# A Helical Minibinder Against a Bacteroidia DUF2807 Protein

The starting design was an 83-residue minibinder that laid its second and third helices, and the loop between them, across the strands and loops of a DUF2807 domain-containing protein from Bacteroidia. All structures and binding outcomes described here were computed, not measured.

Target sequence: MKYITLVVALAITSFSGLRAQSIETRELAPFENLRISRGINVTLVEGESPMAEIHIENAPTSEVVIEQNSKELSIRMKGRTYGDEVAVNVYLHFQNLKNINILSGGGLYSQWDIELEKLRIEAGSNTEIELLELTIGELEISAATTEIELAGEANIFRLNATAGADVKAGEFHVKEADIRANTGADIEIWVTEKLKARLGTGSELKYKGNPPVVESSLSLGAKIDAVEDFWD

Starting binder: NEEAKKKFIKAFKELAEIYKKEVGVDNENFKHIQSDYDLLKDDEDLTAEEWKEFGSILLLDLKAEILFARLDKEEEEEEEKKQ

Predicted complex (target, then binder):
Amino acid sequence: MKYITLVVALAITSFSGLRAQSIETRELAPFENLRISRGINVTLVEGESPMAEIHIENAPTSEVVIEQNSKELSIRMKGRTYGDEVAVNVYLHFQNLKNINILSGGGLYSQWDIELEKLRIEAGSNTEIELLELTIGELEISAATTEIELAGEANIFRLNATAGADVKAGEFHVKEADIRANTGADIEIWVTEKLKARLGTGSELKYKGNPPVVESSLSLGAKIDAVEDFWD
Amino acid sequence: NEEAKKKFIKAFKELAEIYKKEVGVDNENFKHIQSDYDLLKDDEDLTAEEWKEFGSILLLDLKAEILFARLDKEEEEEEEKKQ
């Protein structure tokens, strides 16, 4: 009978895919600055009080160190020898944020919409940023080899991208953008009023929004293209 | 600007030596940081401002890793005293 075989196969597959998961909640003091250590993924959640909900696979939650000094919150792992099977996700409840530092191997995400006046993010090598429901006055990102996806809206977007950073911000509608890209960075944006771009060393910028003001400086194999439709 | 490039290269090399002593070179993140450094140091199209901006990103990574290595040692020493 086909059903008996499927049940056994599903049960075997399910058991082989299980991971041990531990969850812990920690109350925090107020913070406005966040530092994410390597190997830690932080999902931002706007909330009423500062707290961290730690989800870790294949290690105890005690291996996650959270330290606070003044308004700075730092999240790291103990030691440096954890393998790929250890996965750390921290749902971080915040009220306001000004600065985020993402160290190599870290990741930054959002669960719901995020509303801020100004935010600066600095991201090291081999990092990931995915913020898909932003309403923000000014966003500034400086990134090395980083995969970045943004959606929502802003008044001002400043981007400094290098070392093959890949920025997909075609659903991030900004009024003014100031883009500096070098060393093979690849950028997609939607800008409606003013675009300022300095592109070098094989970097590429594609933009939508038909801004009436475009100021660009290109060198060494850089490309800039106005596109009409991302659907084609 | 050659002066900004020289300052960055000097700072990176000094921090990389400290990193190797305290963290070790088999760290996957160090390999990525080193790869990005190698790309930037050979890029002849960077301005002085770009050297400062992109260089500071890599230097911050190294500085943070060194700090964490020192904190790990302090925590290890405190645990040993409690035993």
């Amino acid at each position: 009978m086909k059903y008996i075989t499927l049940v056994v196969a599903l049960a075997i597959t399910s058991f082989s895919g299980l991971r041990a998961q531990s969850i812990e909640t920690r109350e925090l003091a107020p913070f406005e600055n966040l530092r994410i250590s390597r190997g830690i993924n932080v999902t931002l959640v706007e909330g009423e009080s500062p707290m961290a909900e730690i989800h870790i696979e294949n290690a105890p939650t005690s291996e996650v160190v959270i330290e606070q000094n003044s308004k700075e919150l730092s999240i790291r792992m103990k030691g440096r020898t954890y393998g790929d099977e250890v996965a750390v996700n921290v749902y971080l409840h915040f009220q306001n944020l000004k600065n985020i530092n993402i160290l190599s191997g870290g990741g930054l995400y959002s669960q719901w919409d995020i509303e801020l006046e100004k935010l600066r993010i600095e991201a090291g090598s081999n990092t990931e940023i995915e913020l898909l429901e932003l309403t923000i006055g000014e966003l500034e990102i400086s990134a090395a080899t980083t995969e970045i996806e943004l959606a929502g809206e802003a008044n001002i977007f400043r981007l400094n991208a290098t070392a093959g950073a890949d920025v997909k911000a075609g659903e991030f509608h900004v009024k003014e953008a100031d883009i500096r890209a070098n060393t093979g960075a690849d950028i997609e944006i939607w800008v409606t009023e003013k675009l300022k771009a300095r592109l070098g060393t094989g970097s590429e910028l594609k933009y939508k929004g038909n801004p009436p003001v475009v100021e660009s400086s290109l060198s060494l194999g850089a490309k800039i293209d106005a596109v009409e439709d991302f659907w084609d | 600007n050659e002066e900004a490039k020289k300052k960055f290269i000097k700072a990176f090399k000094e921090l990389a030596e400290i990193y190797k002593k305290e963290v070790g070179v088999d760290n996957e993140n160090f390999k990525h940081i080193q790869s990005d450094y190698d790309l930037l140091k050979d890029d002849e199209d960077l301005t002085a401002e770009e050297w400062k901006e992109f260089g500071s990103i890599l230097l911050l990574d190294l500085k943070a890793e060194i700090l964490f290595a020192r904190l790990d040692k302090e925590e290890e020493e405190e645990e040993e005293k409690k035993q």

The surface it covered was rich in serine, threonine and alanine, with arginines around the edges. The binder's Phe54 and Ile57 rested on the small residues, while several of its acidic side chains paired with the arginines. Each new design was compared with the reference, the best design up to that point.

## Aspartate 36 to threonine

In helix 2, the binder's Asp36 hydrogen-bonded to the target's Ser125 and Thr145 and lay against Ala163. Threonine here raised predicted affinity, and the design became the reference.

Thr36 kept those hydrogen bonds, and the binder's Leu40 settled against the target's Thr162 and Ala163. A neutral hydroxyl probably cost less to bury than a carboxylate.

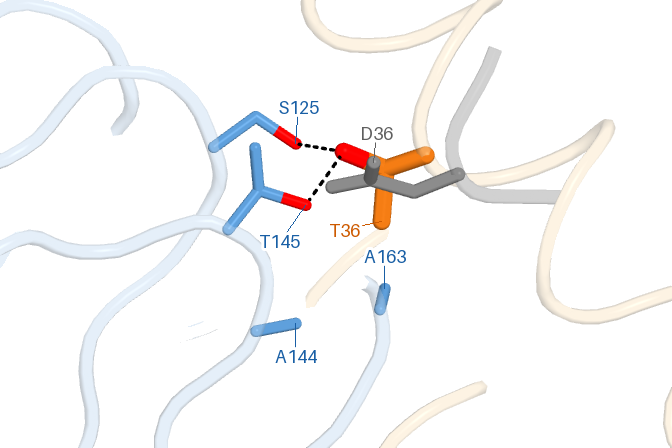
Aspartate 36 (gray) to threonine (orange), with target Ser125, Thr145 and Ala163 (blue). In every panel, a dashed line is a polar contact in that particular model; the text counts only contacts that most of the models share.

## Phenylalanine 54 to threonine

Phe54, in helix 3, covered the target's Ser142, Ala143, Asn160 and Thr162. With threonine in its place, the design underperformed badly in silico and was discarded.

Thr54 reached only Thr162. The small side chain probably left bare a shallow patch that the ring had filled.

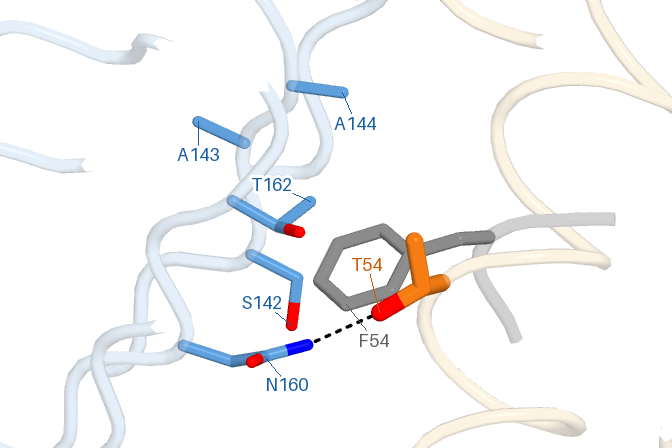
Phenylalanine 54 to threonine, with target Ser142, Ala143, Asn160 and Thr162.

## Aspartate 61 to glutamate

Asp61, further along helix 3, touched the target's Leu103 and Ser104 and accepted a hydrogen bond from the Ser104 backbone. Predicted affinity was higher with glutamate, which was carried forward.

Glu61 also reached the target's Gly124 and bonded to the backbone and side chain of Ser125. Backbone amides are good partners for a carboxylate, and the extra reach may have helped in this setting.

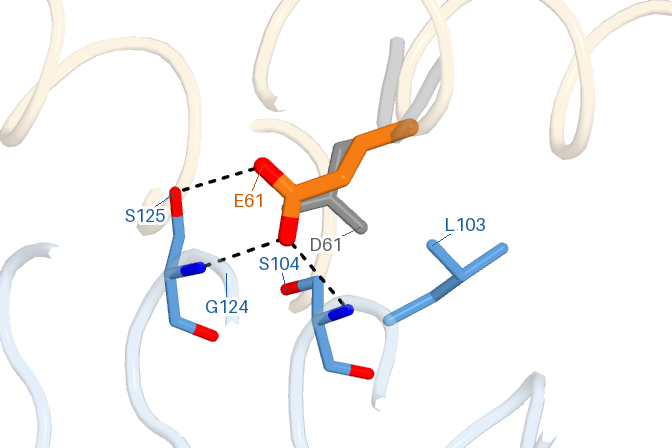
Aspartate 61 to glutamate, with target Leu103, Ser104, Gly124 and Ser125.

## Histidine 32 to leucine, glutamate 53 to leucine, aspartate 72 to tyrosine

His32 in helix 2 hydrogen-bonded to the target's Asn126. In helix 3, Glu53 engaged the target's Arg120 and Ser142, and Asp72 its Arg38 and Gly79 backbone. Together the mutations gave a much lower predicted affinity, and none was kept.

The new side chains still touched the target, but the salt bridges and hydrogen bonds at these positions were gone. Their combined loss was a plausible cause, though no single mutation could be blamed.

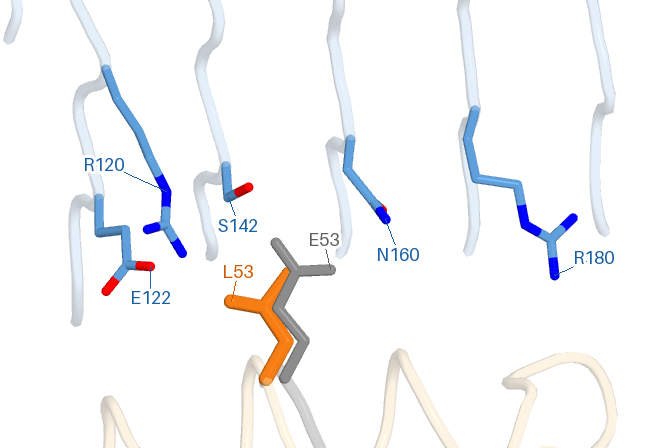
Glutamate 53 to leucine, with target Arg120, Ser142 and Asn160.

## Aspartate 45 to threonine

From the connecting loop, Asp45 lay against the target's Gly200 and hydrogen-bonded to both the backbone and side chain of Thr201. The threonine design underperformed in silico, so aspartate stayed.

Thr45 still bonded to Thr201 and touched the target's Leu220, but lost the backbone bond. A carboxylate apparently fitted this target loop better.

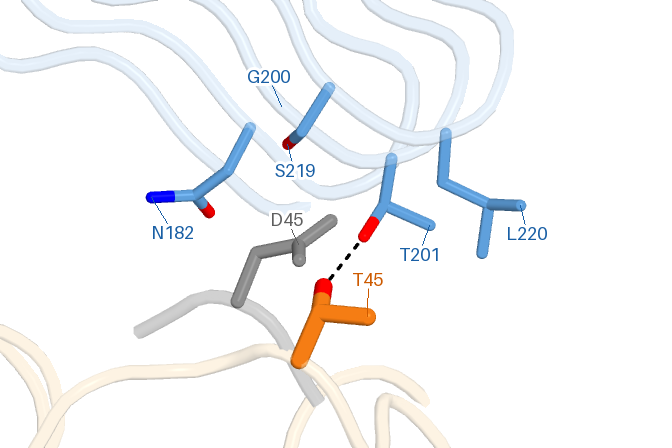
Aspartate 45 to threonine, with target Gly200, Thr201 and Leu220.

## Aspartate 38 to glutamate

The binder's Asp38, in helix 2, had no lasting contact with the target. Lengthening it to glutamate left predicted affinity essentially unchanged, and the reference stood.

Glu38 found no partner either, as might be expected of a conservative mutation outside the interface.

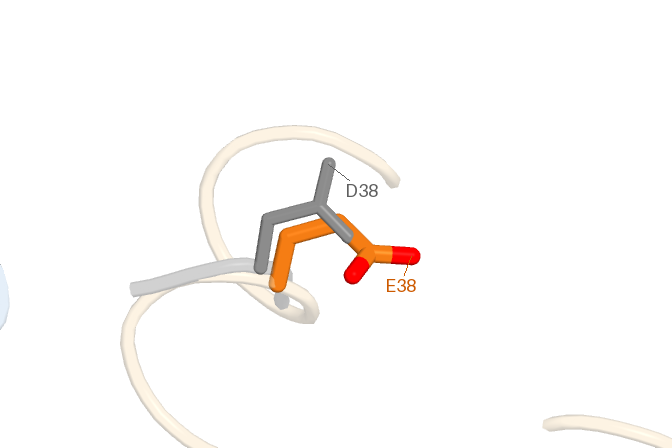
Aspartate 38 to glutamate, with no target residue near enough to show.

## Asparagine 29 to aspartate

Asn29, in helix 2, rested on the target's Ser104 and bonded to it through the binder's backbone. The aspartate design performed about as well as the reference in silico and was not adopted.

Asp29 also touched and hydrogen-bonded to Ser104, suggesting that either small polar side chain would serve.

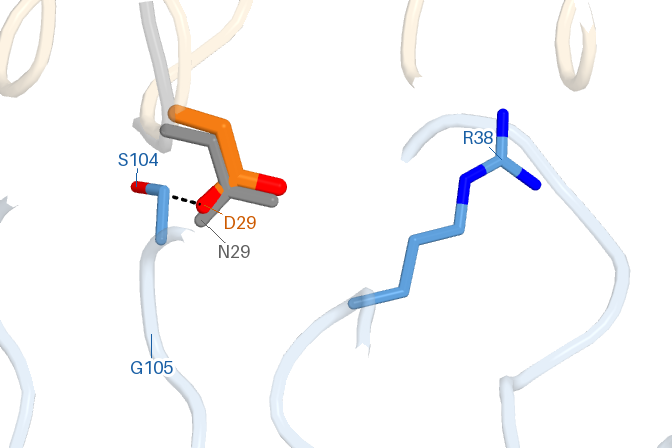
Asparagine 29 to aspartate, with target Arg38, Ser104 and Gly105.

## Isoleucine 33 to threonine, aspartate 45 to tyrosine, glutamate 53 to glutamine

Ile33, in helix 2, leaned on the target's Ser104, Asp45 held its Thr201 loop, and Glu53 engaged its Arg120 and Ser142. Predicted affinity was far lower with these mutations, and they were dropped.

The binder could not be placed reliably on the target, so no new contacts could be read. Losing Asp45 may have contributed, given the threonine result there.

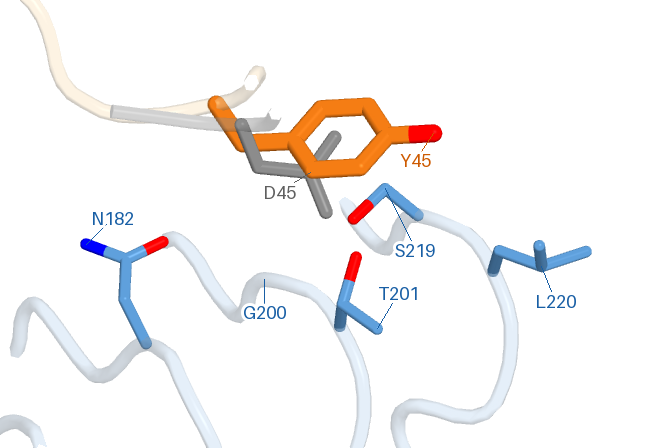
Aspartate 45 to tyrosine, with target Gly200, Thr201 and Ser219.

## Leucine 46 to phenylalanine, glutamate 50 to glutamine, glutamate 78 to lysine

Leu46, in the loop, touched the target's Asn182. In helix 3, Glu50 bonded to the same asparagine and paired with the target's Arg198, while Glu78 made no sustained contact. This design outperformed the reference in silico and replaced it.

Phe46 spread across the target's Thr162 and Asn182. Gln50 gave up the salt bridge but bonded to Asn160 and Asn182, and the binder's Lys78 stayed clear of the target. Broader packing and an amide able to both donate and accept hydrogen bonds may each have helped.

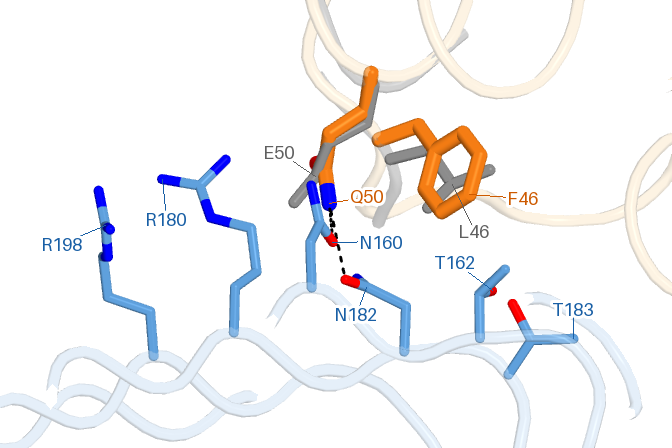
Leucine 46 to phenylalanine and glutamate 50 to glutamine, with target Asn160, Thr162, Asn182 and Arg198.

## Leucine 40 to glutamate

Leu40, in helix 2, sat against the target's Thr162 and Ala163. Glutamate lowered predicted affinity sharply and was rejected.

No dependable bound arrangement emerged. The mutation probably forced a charge against small, uncharged residues that could not compensate for its lost water.

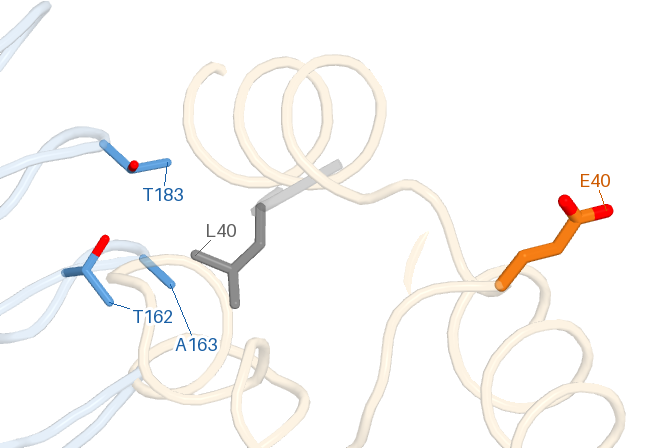
Leucine 40 to glutamate, overlaid on the reference pose, with target Thr162, Ala163 and Thr183.

## Asparagine 27 to aspartate, leucine 67 to glutamate, phenylalanine 68 to tyrosine

Neither Asn27, in the loop before helix 2, nor Leu67, in helix 3, contacted the target consistently. Phe68 lay on the target's Ser37, Arg38 and Arg76. The combination had higher predicted affinity and became the reference.

Asp27 formed a salt bridge with the target's Arg38, which the binder's Asp72 released. Tyr68 stayed against Arg76 and hydrogen-bonded to Ser37, while the binder's Glu67 remained unengaged. The new polar contacts plausibly suited this basic edge, but their contributions were not separated.

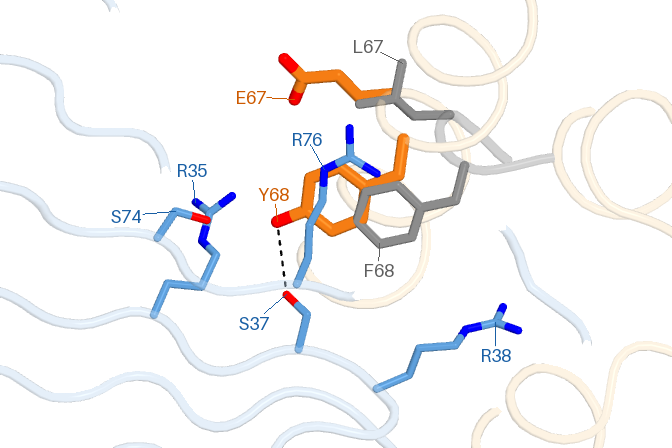
Leucine 67 to glutamate and phenylalanine 68 to tyrosine, with target Ser37, Arg38 and Arg76.

## Phenylalanine 54 to valine

Phe54 now spanned the target's Ser142, Ala143, Ala144, Asn160 and Thr162. The valine design underperformed in silico, and phenylalanine was retained.

Val54 only grazed Asn160 and Thr162. Being nonpolar was apparently not enough without the breadth of the ring.

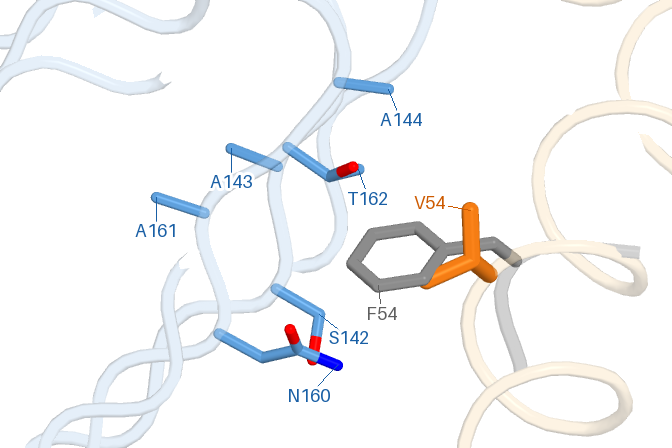
Phenylalanine 54 to valine, with target Ser142, Ala143, Ala144, Asn160 and Thr162.

## Glutamate 53 to arginine

Glu53 paired with the target's Arg120 and hydrogen-bonded to its Ser142 and Asn160. Reversing the charge made little difference to predicted affinity, and the reference was kept.

Arg53 sat near the like-charged Arg120, but formed a salt bridge with the target's Glu140 and still bonded to Ser142. With partners of both signs nearby, the site seemed to accept either charge.

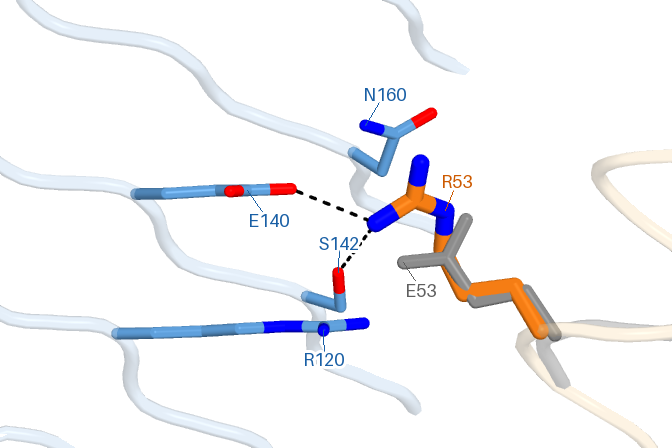
Glutamate 53 to arginine, with target Arg120, Glu140 and Ser142.

## Aspartate 45 to threonine, phenylalanine 54 to tyrosine, tyrosine 68 to aspartate

Asp45 bonded to the target's Thr201 and Ser219, Phe54 covered the patch from its Ser142 to Thr162, and Tyr68 met its Ser37 and Arg76. Predicted affinity was lower for this design, which was set aside.

Thr45 again lacked the bond to the Thr201 backbone. Tyr54 bonded to the target's Ala161 backbone but left Ser142, Ala143 and Ala144, and Asp68 traded the Ser37 bond for a salt bridge with Arg76. Since Thr45 had been unfavorable alone, the cost of the other mutations remained uncertain.

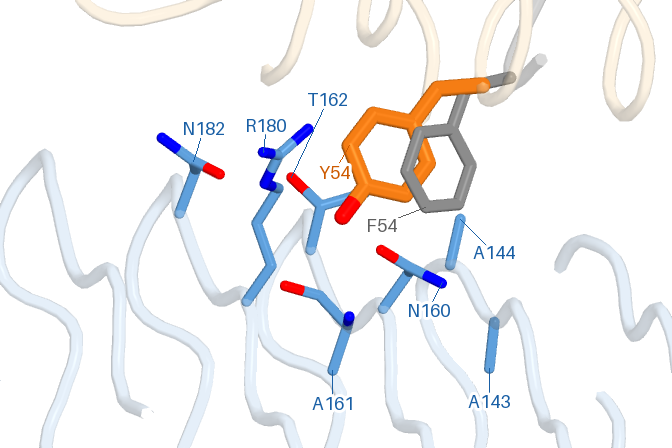
Phenylalanine 54 to tyrosine, with target Asn160, Ala161 and Thr162.

## Glutamate 61 to aspartate

Glu61 bridged the target's Ser104 and Ser125 loops. With the original aspartate restored, the design roughly matched the reference in silico, and glutamate was left in place.

Asp61 held only the target's Leu103 and Ser104, but the backbone of the binder's His32 now bonded to Ser125. This and other new contacts may have compensated, so glutamate's earlier advantage seemed to depend on its surroundings.

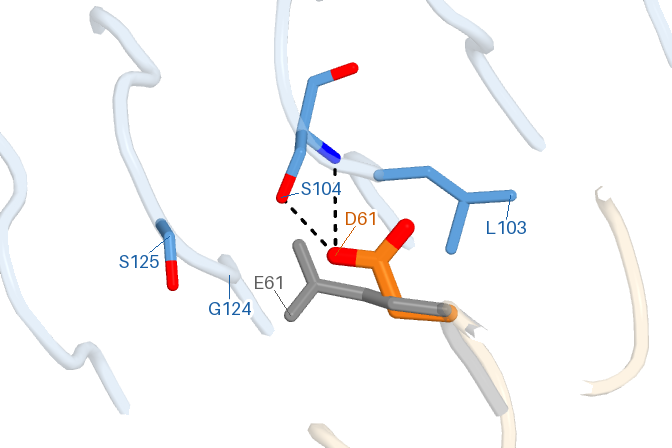
Glutamate 61 to aspartate, with target Leu103, Ser104, Gly124 and Ser125.

## The resulting binder

The best design carried Asp27, Thr36, Phe46, Gln50, Glu61, Glu67, Tyr68 and Lys78. Its interface was modelled with confidence, and its predicted affinity was much higher than that of the starting design.

Final binder: NEEAKKKFIKAFKELAEIYKKEVGVDDENFKHIQSTYDLLKDDEDFTAEQWKEFGSILLLELKAEIEYARLDKEEEEKEEKKQ

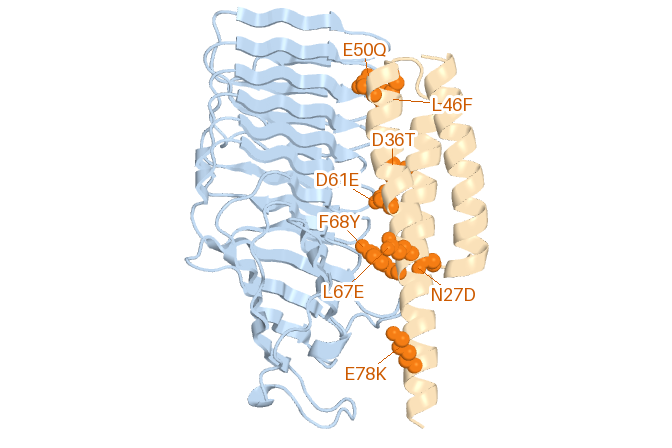
The final complex, with the target in pale blue, the binder in pale orange and the mutated side chains as orange spheres.

## What the target asked of a binder

The predictions favored nonpolar cover over the target's small residues around Ala143 and Thr162, supplied by the binder's Phe54 and Leu40. They also favored compact hydrogen-bonding groups at the target's loops: threonine at binder position 36, aspartate at 45, and a carboxylate at 61, where glutamate helped in one setting and tied in another.

Phe46 with Gln50 near the target's Asn182, and Asp27 with Tyr68 at its arginine-rich edge, were favored only as parts of larger sets. Binder position 53 accepted either charge, and 29 and 38 tolerated conservative changes. The predictions argued against shrinking residue 54, placing an acid at 40, replacing Asp45, or removing the polar contacts of 32, 53 and 72 together.